Designing a minibinder for a bacterial aminopeptidase

How does a small protein grip a surface that mixes positive charge, negative charge and exposed hydrophobic side chains? This site on bacterial aminopeptidase 2 has all three, spread across helices, strands and loops, and a binder must make up for the water it displaces from each. The structures and binding effects described here are model predictions, so experiments could tell a different story.

The target sequence: MTDPRVTKWAQVLVDYSLAVQPEQLVVINGTPLAAPLIRAVYRLVLERGAHPVVQVTLPGLAEEFYKTANERQLTFITPDERIGPEQADALLRILSESNTRALTGIDPARQQLAQRARTELRQTYLERAAEGKLNWCVTLYPTEAYAQDAEMSLAEYEEFVLRACLLDREDPVAAWQEQAREQARLIAWLADKREVHVRAPDTDLRLSIAGRRFVSADGRRNFPDGEIFTGPIEDSVEGTIRFSYPSMVQGRRVEDIRLWFEGGRVVKATAARNEEFLHAMLETDEGARYVGEFAFGLNRAITRFTGNILFDEKIGGTLHLAIGAGYPETGSRNRSAVHWDMICDLRHQSEVWIDGQLFMKDGEILI

The starting minibinder, 74 residues long: KESYYLEVIADIYGVVKNPELREMVFEMVVDGEITEEKIEELLELMREEGYSEEDVEFVEKLLRHFMRWRERLR

Folding the sequences together gives this model.
């Protein structure tokens, strides 16, 4: 892609998301398909007085690794894998797959073995991030594979991605700073609120957020972003909800999910496709029948479902729930091995009332 | 969205299937009740339940790494 907005994209990633400072070590991951963005980020990191490292993965290497490696090789951690988690001040991952189904033929046990060996490395990464020593960001560069999954032409998908990132704005950095300020304003308004009531087609749901904290997802860690999320009081969820979009989890597409809640617990669940999988997930443990996350999508530039969670949870005028584990950072205490997000479209024939005030009408926030 | 708490739970629950042991893990990680004594108690119960030494060592490394991190957060 030879779009001048690629330079703006790099500017937002370097200056806003990662906030690169002089002398920092900046690791840039991607594939050759993201070369235009990799080059733009590399140049800007140098211009900011920092030290870039480029790590490019060739298509097909992951499949070859899982199919060919022995168990010692699957569990061996290369020095290249350690640099980001252990030493980087900033880590940018540019998702740029040539085939989103490249690993469907891999033995899951072999993937699990390799992932388990890398657990301490991931712990180091998350700890350094939580301590403020590592700024990470994930973004997605458009490819034919992603465009096909979104049911778009590549040209349409490129425009969708660039608009979702606010890169058509005069000053995209300022645009993301404004998004962050608006999300912070909403969080401040929500901080002392207690009761939520959602009405939409096939949906009448009530829950409490009393004493819970919303967290802002404002483009620093996922780019694009645009959501605020919390966890409800676990036993407060009552009523029914229908989820407008397919839920894509563990390689399964579950469609037209409907949940009925009593005392916070899912007491009935249906789906038009893969209902048996939905029931299996709900049986994982007791916490899988409770809500761990309640969130609003707030990116007004993201207007359509793509089948990719990076964009879909952010669609302005939607909400999503996750059954199962909540984020302790929000005050959620729900315990589960499951965390599974499901999206409800509120852009039509819908209202969200919070403590008796109309908060959102047909996807439009009114406060 | 990423949560270290959820990642630790998910990794251990991939190995530990016993509901009572899972409850101990959750209390240590999410409720903040992690101590050397509770870790050792869990590991011994895993051995008694027949978990492999490889699985016991995996759980031990995760929990001790998490405990050191919790001590730094104060």
């Amino acid at each position: 892609m030879t779009d001048p907005r690629v330079t703006k994209w790099a500017q937002v990633l370097v200056d806003y998301s990662l906030a690169v400072q002089p002398e920092q070590l900046v690791v840039i991951n991607g594939t050759p398909l993201a070369a235009p963005l990799i080059r733009a980020v590399y140049r800007l990191v140098l211009e900011r007085g920092a030290h870039p490292v480029v790590q490019v993965t060739l298509p097909g290497l992951a499949e070859e690794f899982y199919k060919t490696a022995n168990e010692r090789q699957l569990t061996f951690i290369t020095p290249d894998e350690r640099i980001g988690p252990e030493q980087a001040d900033a880590l940018l991952r540019i998702l740029s797959e040539s085939n989103t189904r490249a690993l469907t033929g891999i033995d899951p046990a072999r993937q699990q073995l390799a992932q388990r060996a890398r657990t301490e490395l991931r712990q180091t990464y998350l700890e350094r991030a939580a301590e403020g020593k590592l700024n990470w960001c994930v973004t997605l560069y458009p490819t034919e594979a992603y465009a096909q999954d979104a049911e778009m032409s590549l040209a349409e998908y490129e425009e969708f991605v660039l608009r979702a990132c606010l890169l058509d704005r005069e000053d995209p950095v300022a645009a993301w700073q404004e998004q962050a300020r608006e999300q912070a304003r909403l969080i401040a308004w929500l901080a002392d609120k207690r009761e939520v009531h959602v009405r939409a087609p096939d949906t009448d749901l009530r829950l409490s957020i009393a004493g819970r904290r919303f967290v802002s997802a404002d483009g620093r860690r996922n780019f694009p972003d645009g959501e605020i999320f919390t966890g409800p009081i676990e036993d407060s969820v009552e009523g029914t909800i229908r989820f407008s979009y397919p839920s894509m989890v563990q390689g399964r597409r579950v469609e037209d999910i409907r949940l009925w809640f009593e005392g916070g617990r899912v007491v009935k669940a249906t789906a038009a496709r893969n209902e048996e999988f939905l029931h299996a997930m709900l049986e994982t443990d007791e916490g899988a029948r409770y809500v761990g996350e309640f969130a609003f999508g707030l990116n007004r530039a993201i207007t359509r479902f793509t089948g990719n969670i990076l964009f879909d949870e952010k669609i302005g005028g939607t909400l999503h729930l996750a059954i199962g584990a909540g984020y302790p950072e929000t005050g959620s205490r729900n315990r589960s091995a499951v965390h599974w997000d499901m999206i409800c479209d509120l852009r039509h024939q819908s209202e969200v009332w919070i403590d008796g005030q109309l908060f959102m009408k047909d996807g439009e926030i009114l406060i | 969205k990423e949560s270290y708490y959820l990642e630790v739970i998910a990794d251990i629950y991939g190995v530990v299937k016993n509901p009572e042991l899972r409850e101990m893990v959750f209390e240590m990680v999410v409720d903040g009740e992690i101590t050397e004594e509770k870790i050792e108690e869990l590991l011994e119960l895993m051995r008694e339940e027949g978990y492999s030494e490889e699985d016991v060592e995996f759980v031990e490394k995760l929990l001790r790494h998490f405990m050191r991190w919790r001590e730094r957060l104060r």

In the starting model, the binder's N-terminal loop reaches a cluster of target glutamates and aromatic rings. Its helix 4 follows the target helix running from R116 to E131, helix 2 meets a target loop around R335, and helix 1 touches both. Each trial mutates the baseline, the best design so far.

What happens with F58Y, in the binder's helix 4? The mutation is expected to reduce affinity. F58 rests against target R116 and T119, and tyrosine adds a hydroxyl to that ring. The polar group may be awkward to accommodate, but the model cannot place this variant reliably, so the cause is uncertain.

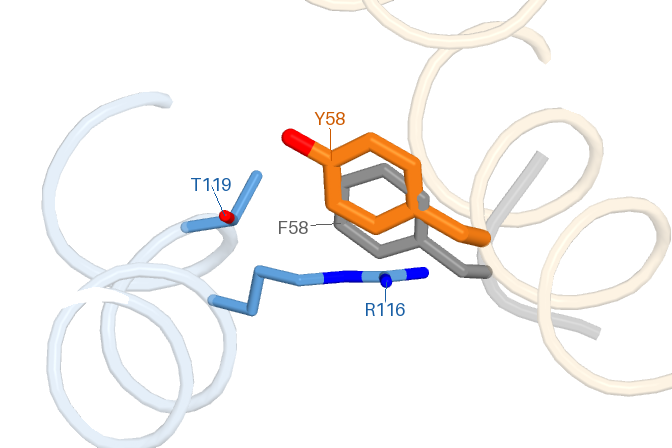
F58Y beside target R116 and T119, with the old side chain in gray, the new one in orange and target residues in blue. Each close-up shows one of several predicted models, with close polar atoms joined by dashes; some don't hold up in repeat predictions, and the text doesn't count them.

How does K1E+L6M+D31E fare? By the model, it is less likely to bind. Binder K1 forms salt bridges with target E227, E293 and E313, L6 lies against target A325 to Y327, and D31 pairs with target R333 and R335. No dependable pose emerges for the variant. Placing an acid among three glutamates is a plausible culprit, though the other two mutations may contribute.

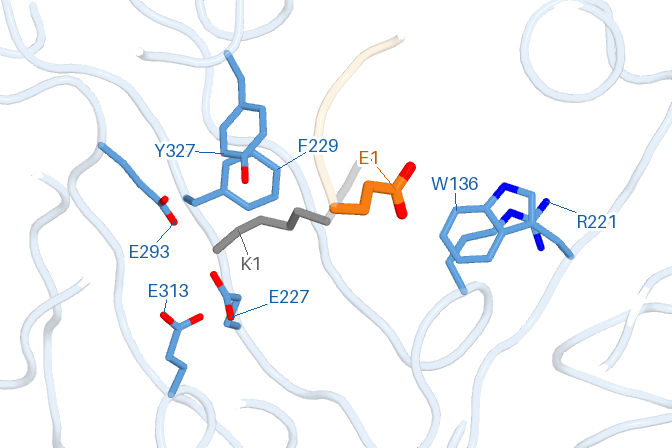
K1E with nearby target residues, including E227, E293 and E313.

What about K1V+E23D, in the N-terminal loop and helix 2? Predicted affinity falls. Valine cannot make the lysine's salt bridges, and aspartate shortens the side chain that binder E23 extends to target R335. Either could matter, and the variant's placement is too uncertain to separate them.

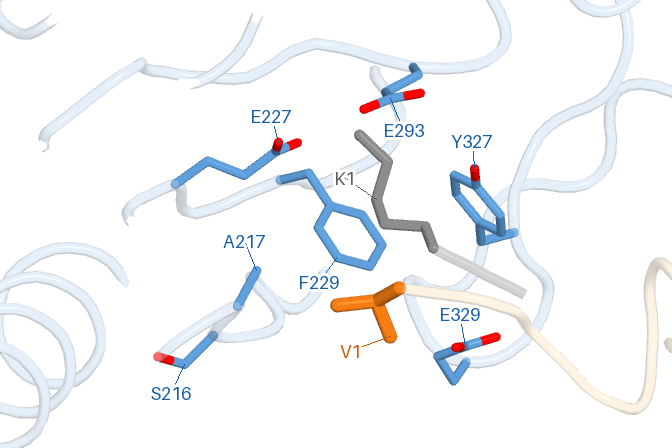
K1V among target residues including E227, F229, E293 and Y327.

What does L62H do in helix 4? It makes binding less likely in the model. Binder L62 nestles against target T119 and Q123, and its backbone hydrogen-bonds to Q123. A rigid, polar imidazole may suit that space poorly, although there is no trustworthy pose to confirm it. The starting design remains the baseline.

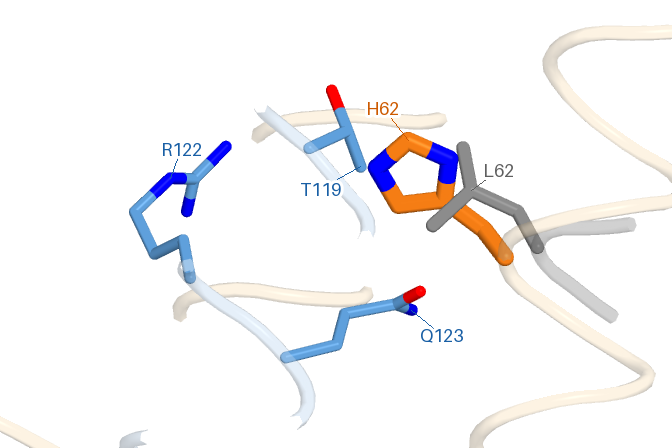
L62H beside target T119, R122 and Q123.

And L62V, at the same position? This mutation is expected to enhance affinity greatly, and it enters the baseline. The smaller valine keeps the backbone hydrogen bond to target Q123 but gives up leucine's packing against T119 and Q123. These contacts do not explain the gain. Perhaps a compact hydrophobic residue lets the helix settle differently.

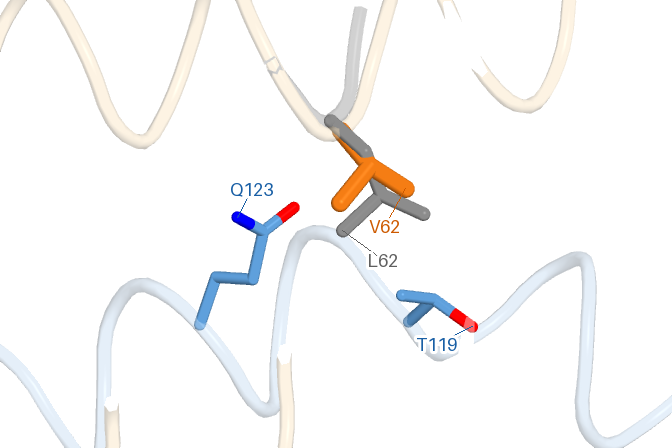
L62V beside target T119 and Q123.

What comes of D11E+H65Q, in helices 1 and 4? The pair is expected to enhance affinity, and both mutations are carried forward alongside V62. In the L62V design, binder D11 only grazes target T119. The longer glutamate packs against T119, hydrogen-bonds to it and forms a salt bridge with target R122. Binder Q65 keeps histidine's hydrogen bonds to target T124 and E127 and adds one to the backbone of E120, while losing the packing against T124. Reach and flexibility probably help, but neither mutation can be credited alone.

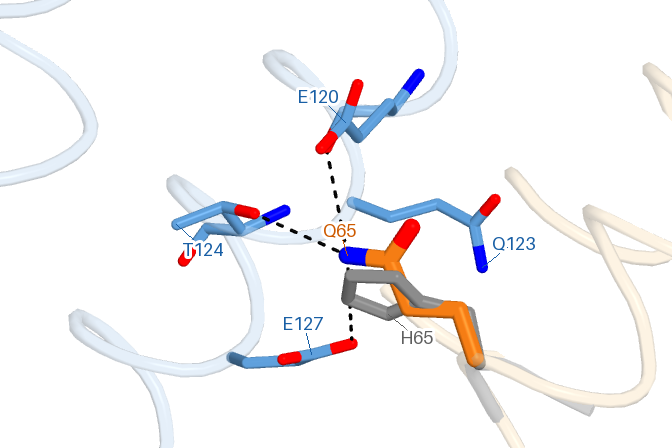
H65Q with target E120, Q123, T124 and E127.

How does the new baseline respond to K1S+F58Y? It becomes far less likely to bind, by the model. Serine loses the lysine's three salt bridges, its hydrogen bond to target H320 and its packing against target F229 and Y327, and merely brushes A130 and E329. Binder Y58 keeps the ring's contacts and adds a hydrogen bond to target T119, while binder E11 loses its own bond to that residue. The vacated acidic cluster looks like the larger cost, though F58Y was also unfavorable alone.

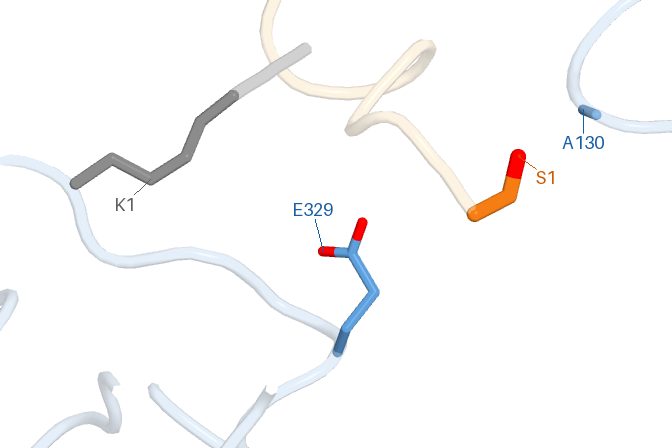
K1S near target A130 and E329, with the old binder laid onto the new pose.

What is the effect of S3K+V62Q? A large drop in affinity is predicted. Binder S3 sits against target Y327 and hydrogen-bonds to E329, while V62 touches target Q123. The model finds no convincing arrangement for the variant. Lysine may be too long for position 3 despite the nearby acid, and glutamine, like histidine earlier, may be too polar for position 62.

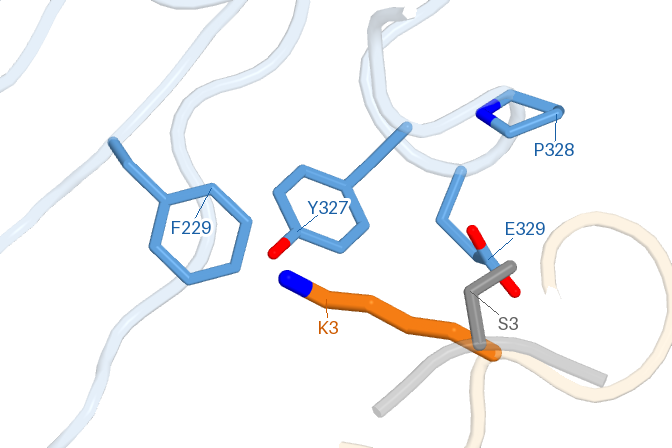
S3K near target F229, Y327, P328 and E329, with the variant laid onto the earlier design's pose.

What does E36D, in helix 3, change? Expected affinity stays about the same, and the baseline keeps E36. Neither acid makes a lasting contact with the target, which fits the lack of effect.

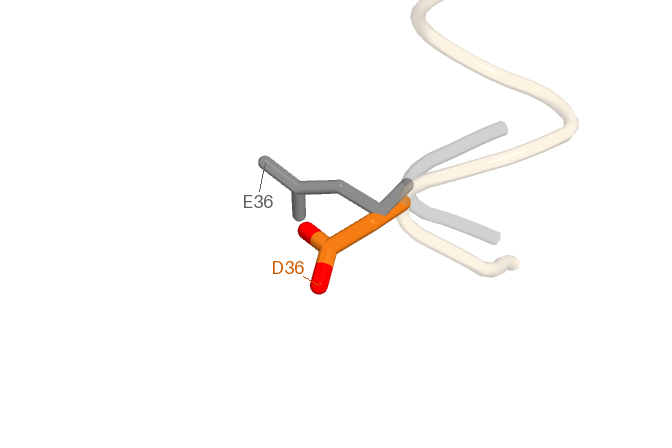
E36D, with no target residue close enough to be drawn.

How does E2L+F58E turn out? The model makes it much less likely to bind. Binder L2 still lies against target L126 and W136 but loses glutamate's hydrogen bond to Y125. Binder E58 still touches target R116, with no salt bridge, and trades the ring's packing against T119 for a hydrogen bond. The lost bond at position 2, the lost aromatic surface at 58, or both may be responsible.

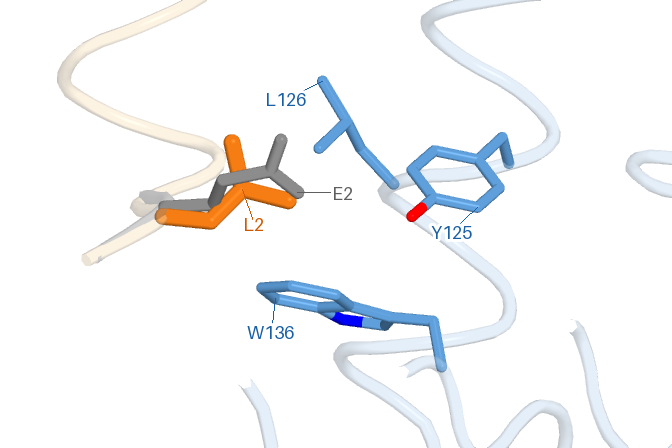
E2L beside target Y125, L126 and W136.

What about S3V+G14L+V30I, spread over the N-terminal loop and helices 1 and 2? Together they are expected to reduce affinity sharply. Valine lacks the hydroxyl that binder S3 can offer target E329. Binder G14 barely reaches target R116 and V30 rests on target P328, so larger residues could crowd either spot. Without a reliable pose, these remain guesses.

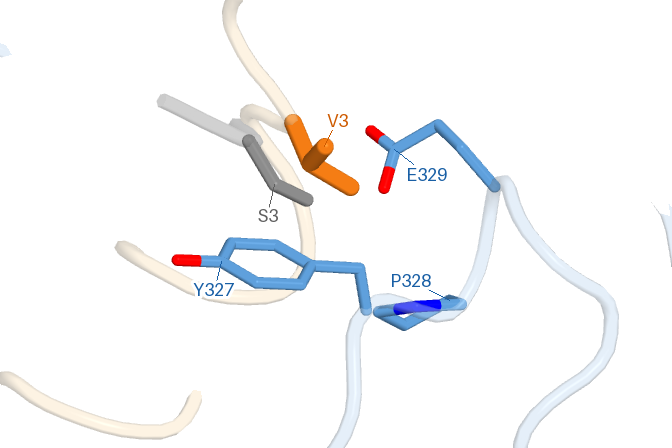
S3V near target Y327, P328 and E329, with the variant laid onto the earlier design's pose.

What follows from E2Q+Y4W+F58Y? Binding becomes far less likely in the model. Binder Y4 hydrogen-bonds to target Q123 and E127 and leans on L126, whereas tryptophan is bulkier and has no hydroxyl. E2Q removes a charge beside target Y125, and F58Y repeats a mutation disfavored earlier. The variant has no well-defined pose, so the blame cannot be divided.

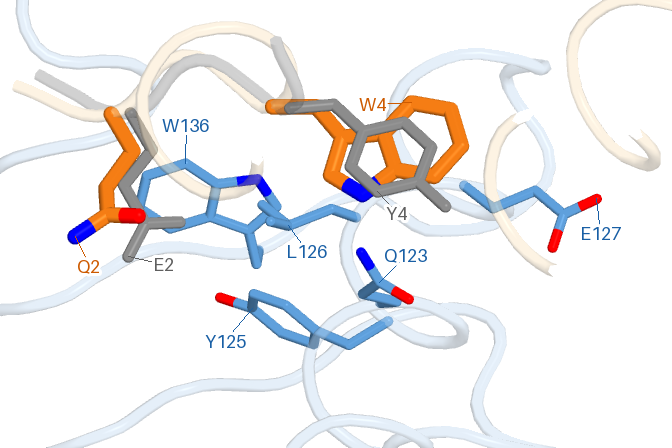
Y4W and E2Q with target Q123, Y125, L126, E127 and W136.

What does K1E do on its own? It is expected to reduce affinity greatly. The salt bridges to target E227, E293 and E313 disappear, as do the hydrogen bonds to H320 and N222, and the glutamate only skims target R221, N222 and Y327. Nearby, binder L6 gains contact with target G326 and P328, while binder Y5 loses P328. This trial isolates position 1, and it suggests that the acidic cluster needs a positive charge on a long side chain. That reading also fits the valine and serine variants.

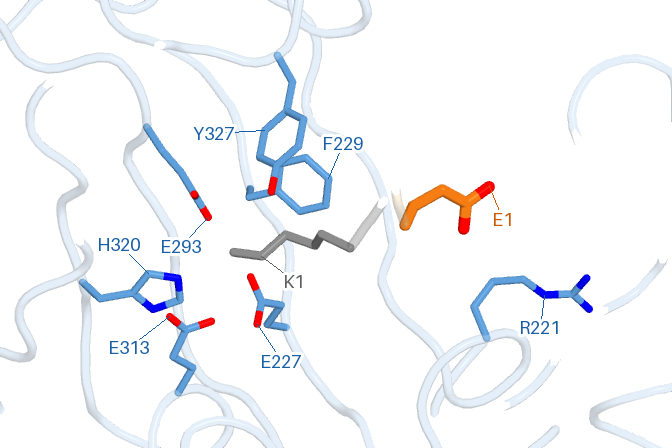
K1E with target residues including E227, E293, E313 and H320.

How does D55E, in helix 4, compare? Predicted affinity is essentially unchanged, so D55 stays. The aspartate forms a salt bridge with target R116, while the glutamate holds no steady contact. That bridge apparently contributes little, as is common for ion pairs exposed to water.

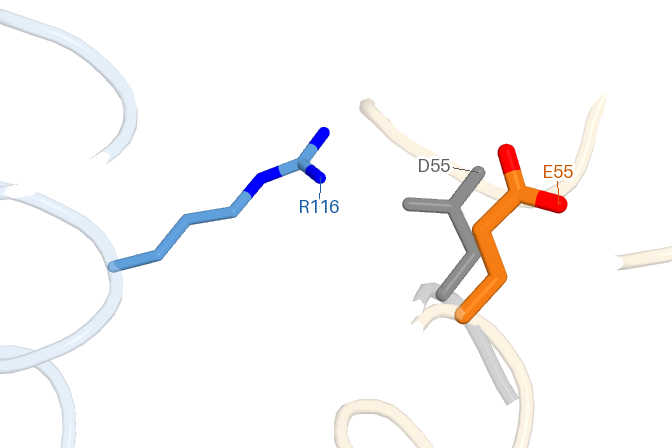
D55E beside target R116.

What happens with A10L+Y13F+V62L? The combination is expected to enhance affinity and becomes the baseline. In helix 1, binder L10 reaches target A337, where alanine had no stable contact. F13 keeps tyrosine's packing against target S336 and A337 and adds R335. The restored L62 touches target T119 again, while binder E11 loses its contacts there and binder L6 gains target G326. Broader hydrophobic packing is a plausible reason for the gain. Since valine was strongly favored at 62 when tested alone, the return to leucine may be a cost that the other mutations cover.

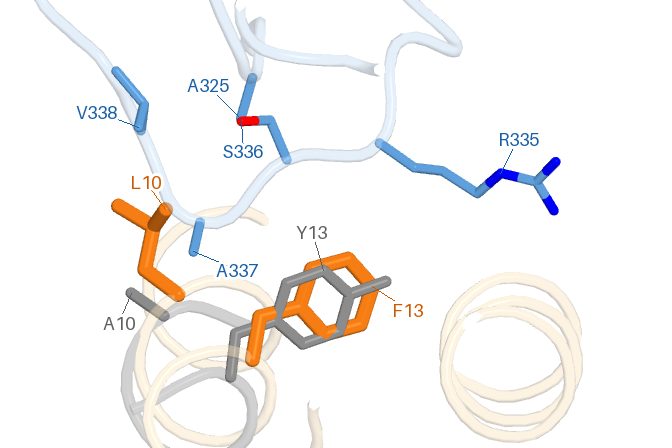
Y13F and A10L with target A325, R335, S336, A337 and V338.

That design is the best overall and, by the model, is far more likely to bind than the start. With position 62 back to leucine, its net mutations are A10L+D11E+Y13F+H65Q.

The final sequence: KESYYLEVILEIFGVVKNPELREMVFEMVVDGEITEEKIEELLELMREEGYSEEDVEFVEKLLRQFMRWRERLR

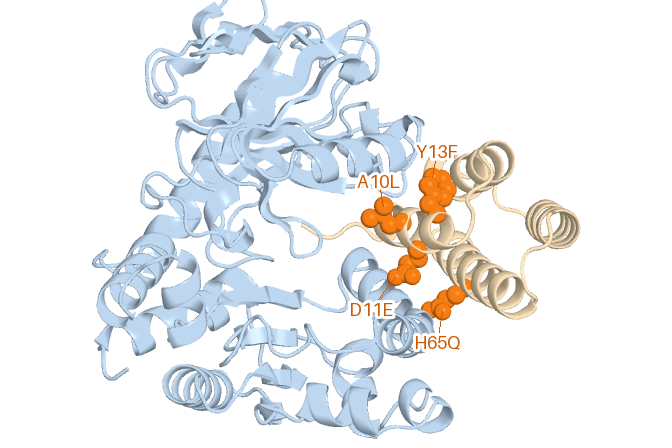
The final complex, with the target in pale blue, the binder in pale orange and side chains that differ from the start as orange spheres.

So what does this target want from a binder? Most clearly, the predictions favor lysine at binder position 1, lying along target F229 and Y327 with its charge among E227, E293 and E313. Behind it, binder E2, S3 and Y4 combine packing with hydrogen bonds, although they were only ever mutated alongside other positions. Against the target loop from R335 to A337, the favored design presents hydrophobic L10 and F13.

Along the target helix, the predictions favor phenylalanine at binder position 58, an aliphatic valine or leucine at 62, and a hydrogen-bonding glutamine at 65, which arrived together with glutamate at 11. Binder E7 and R72 supply salt bridges and W69 adds packing, but these positions are untested. The changes to avoid, by the model, are replacing K1, putting polar side chains at 58 or 62, and probably disturbing the hydrogen bonds at positions 2 to 4. Exchanging one acid for the other at 36 or 55 makes little predicted difference.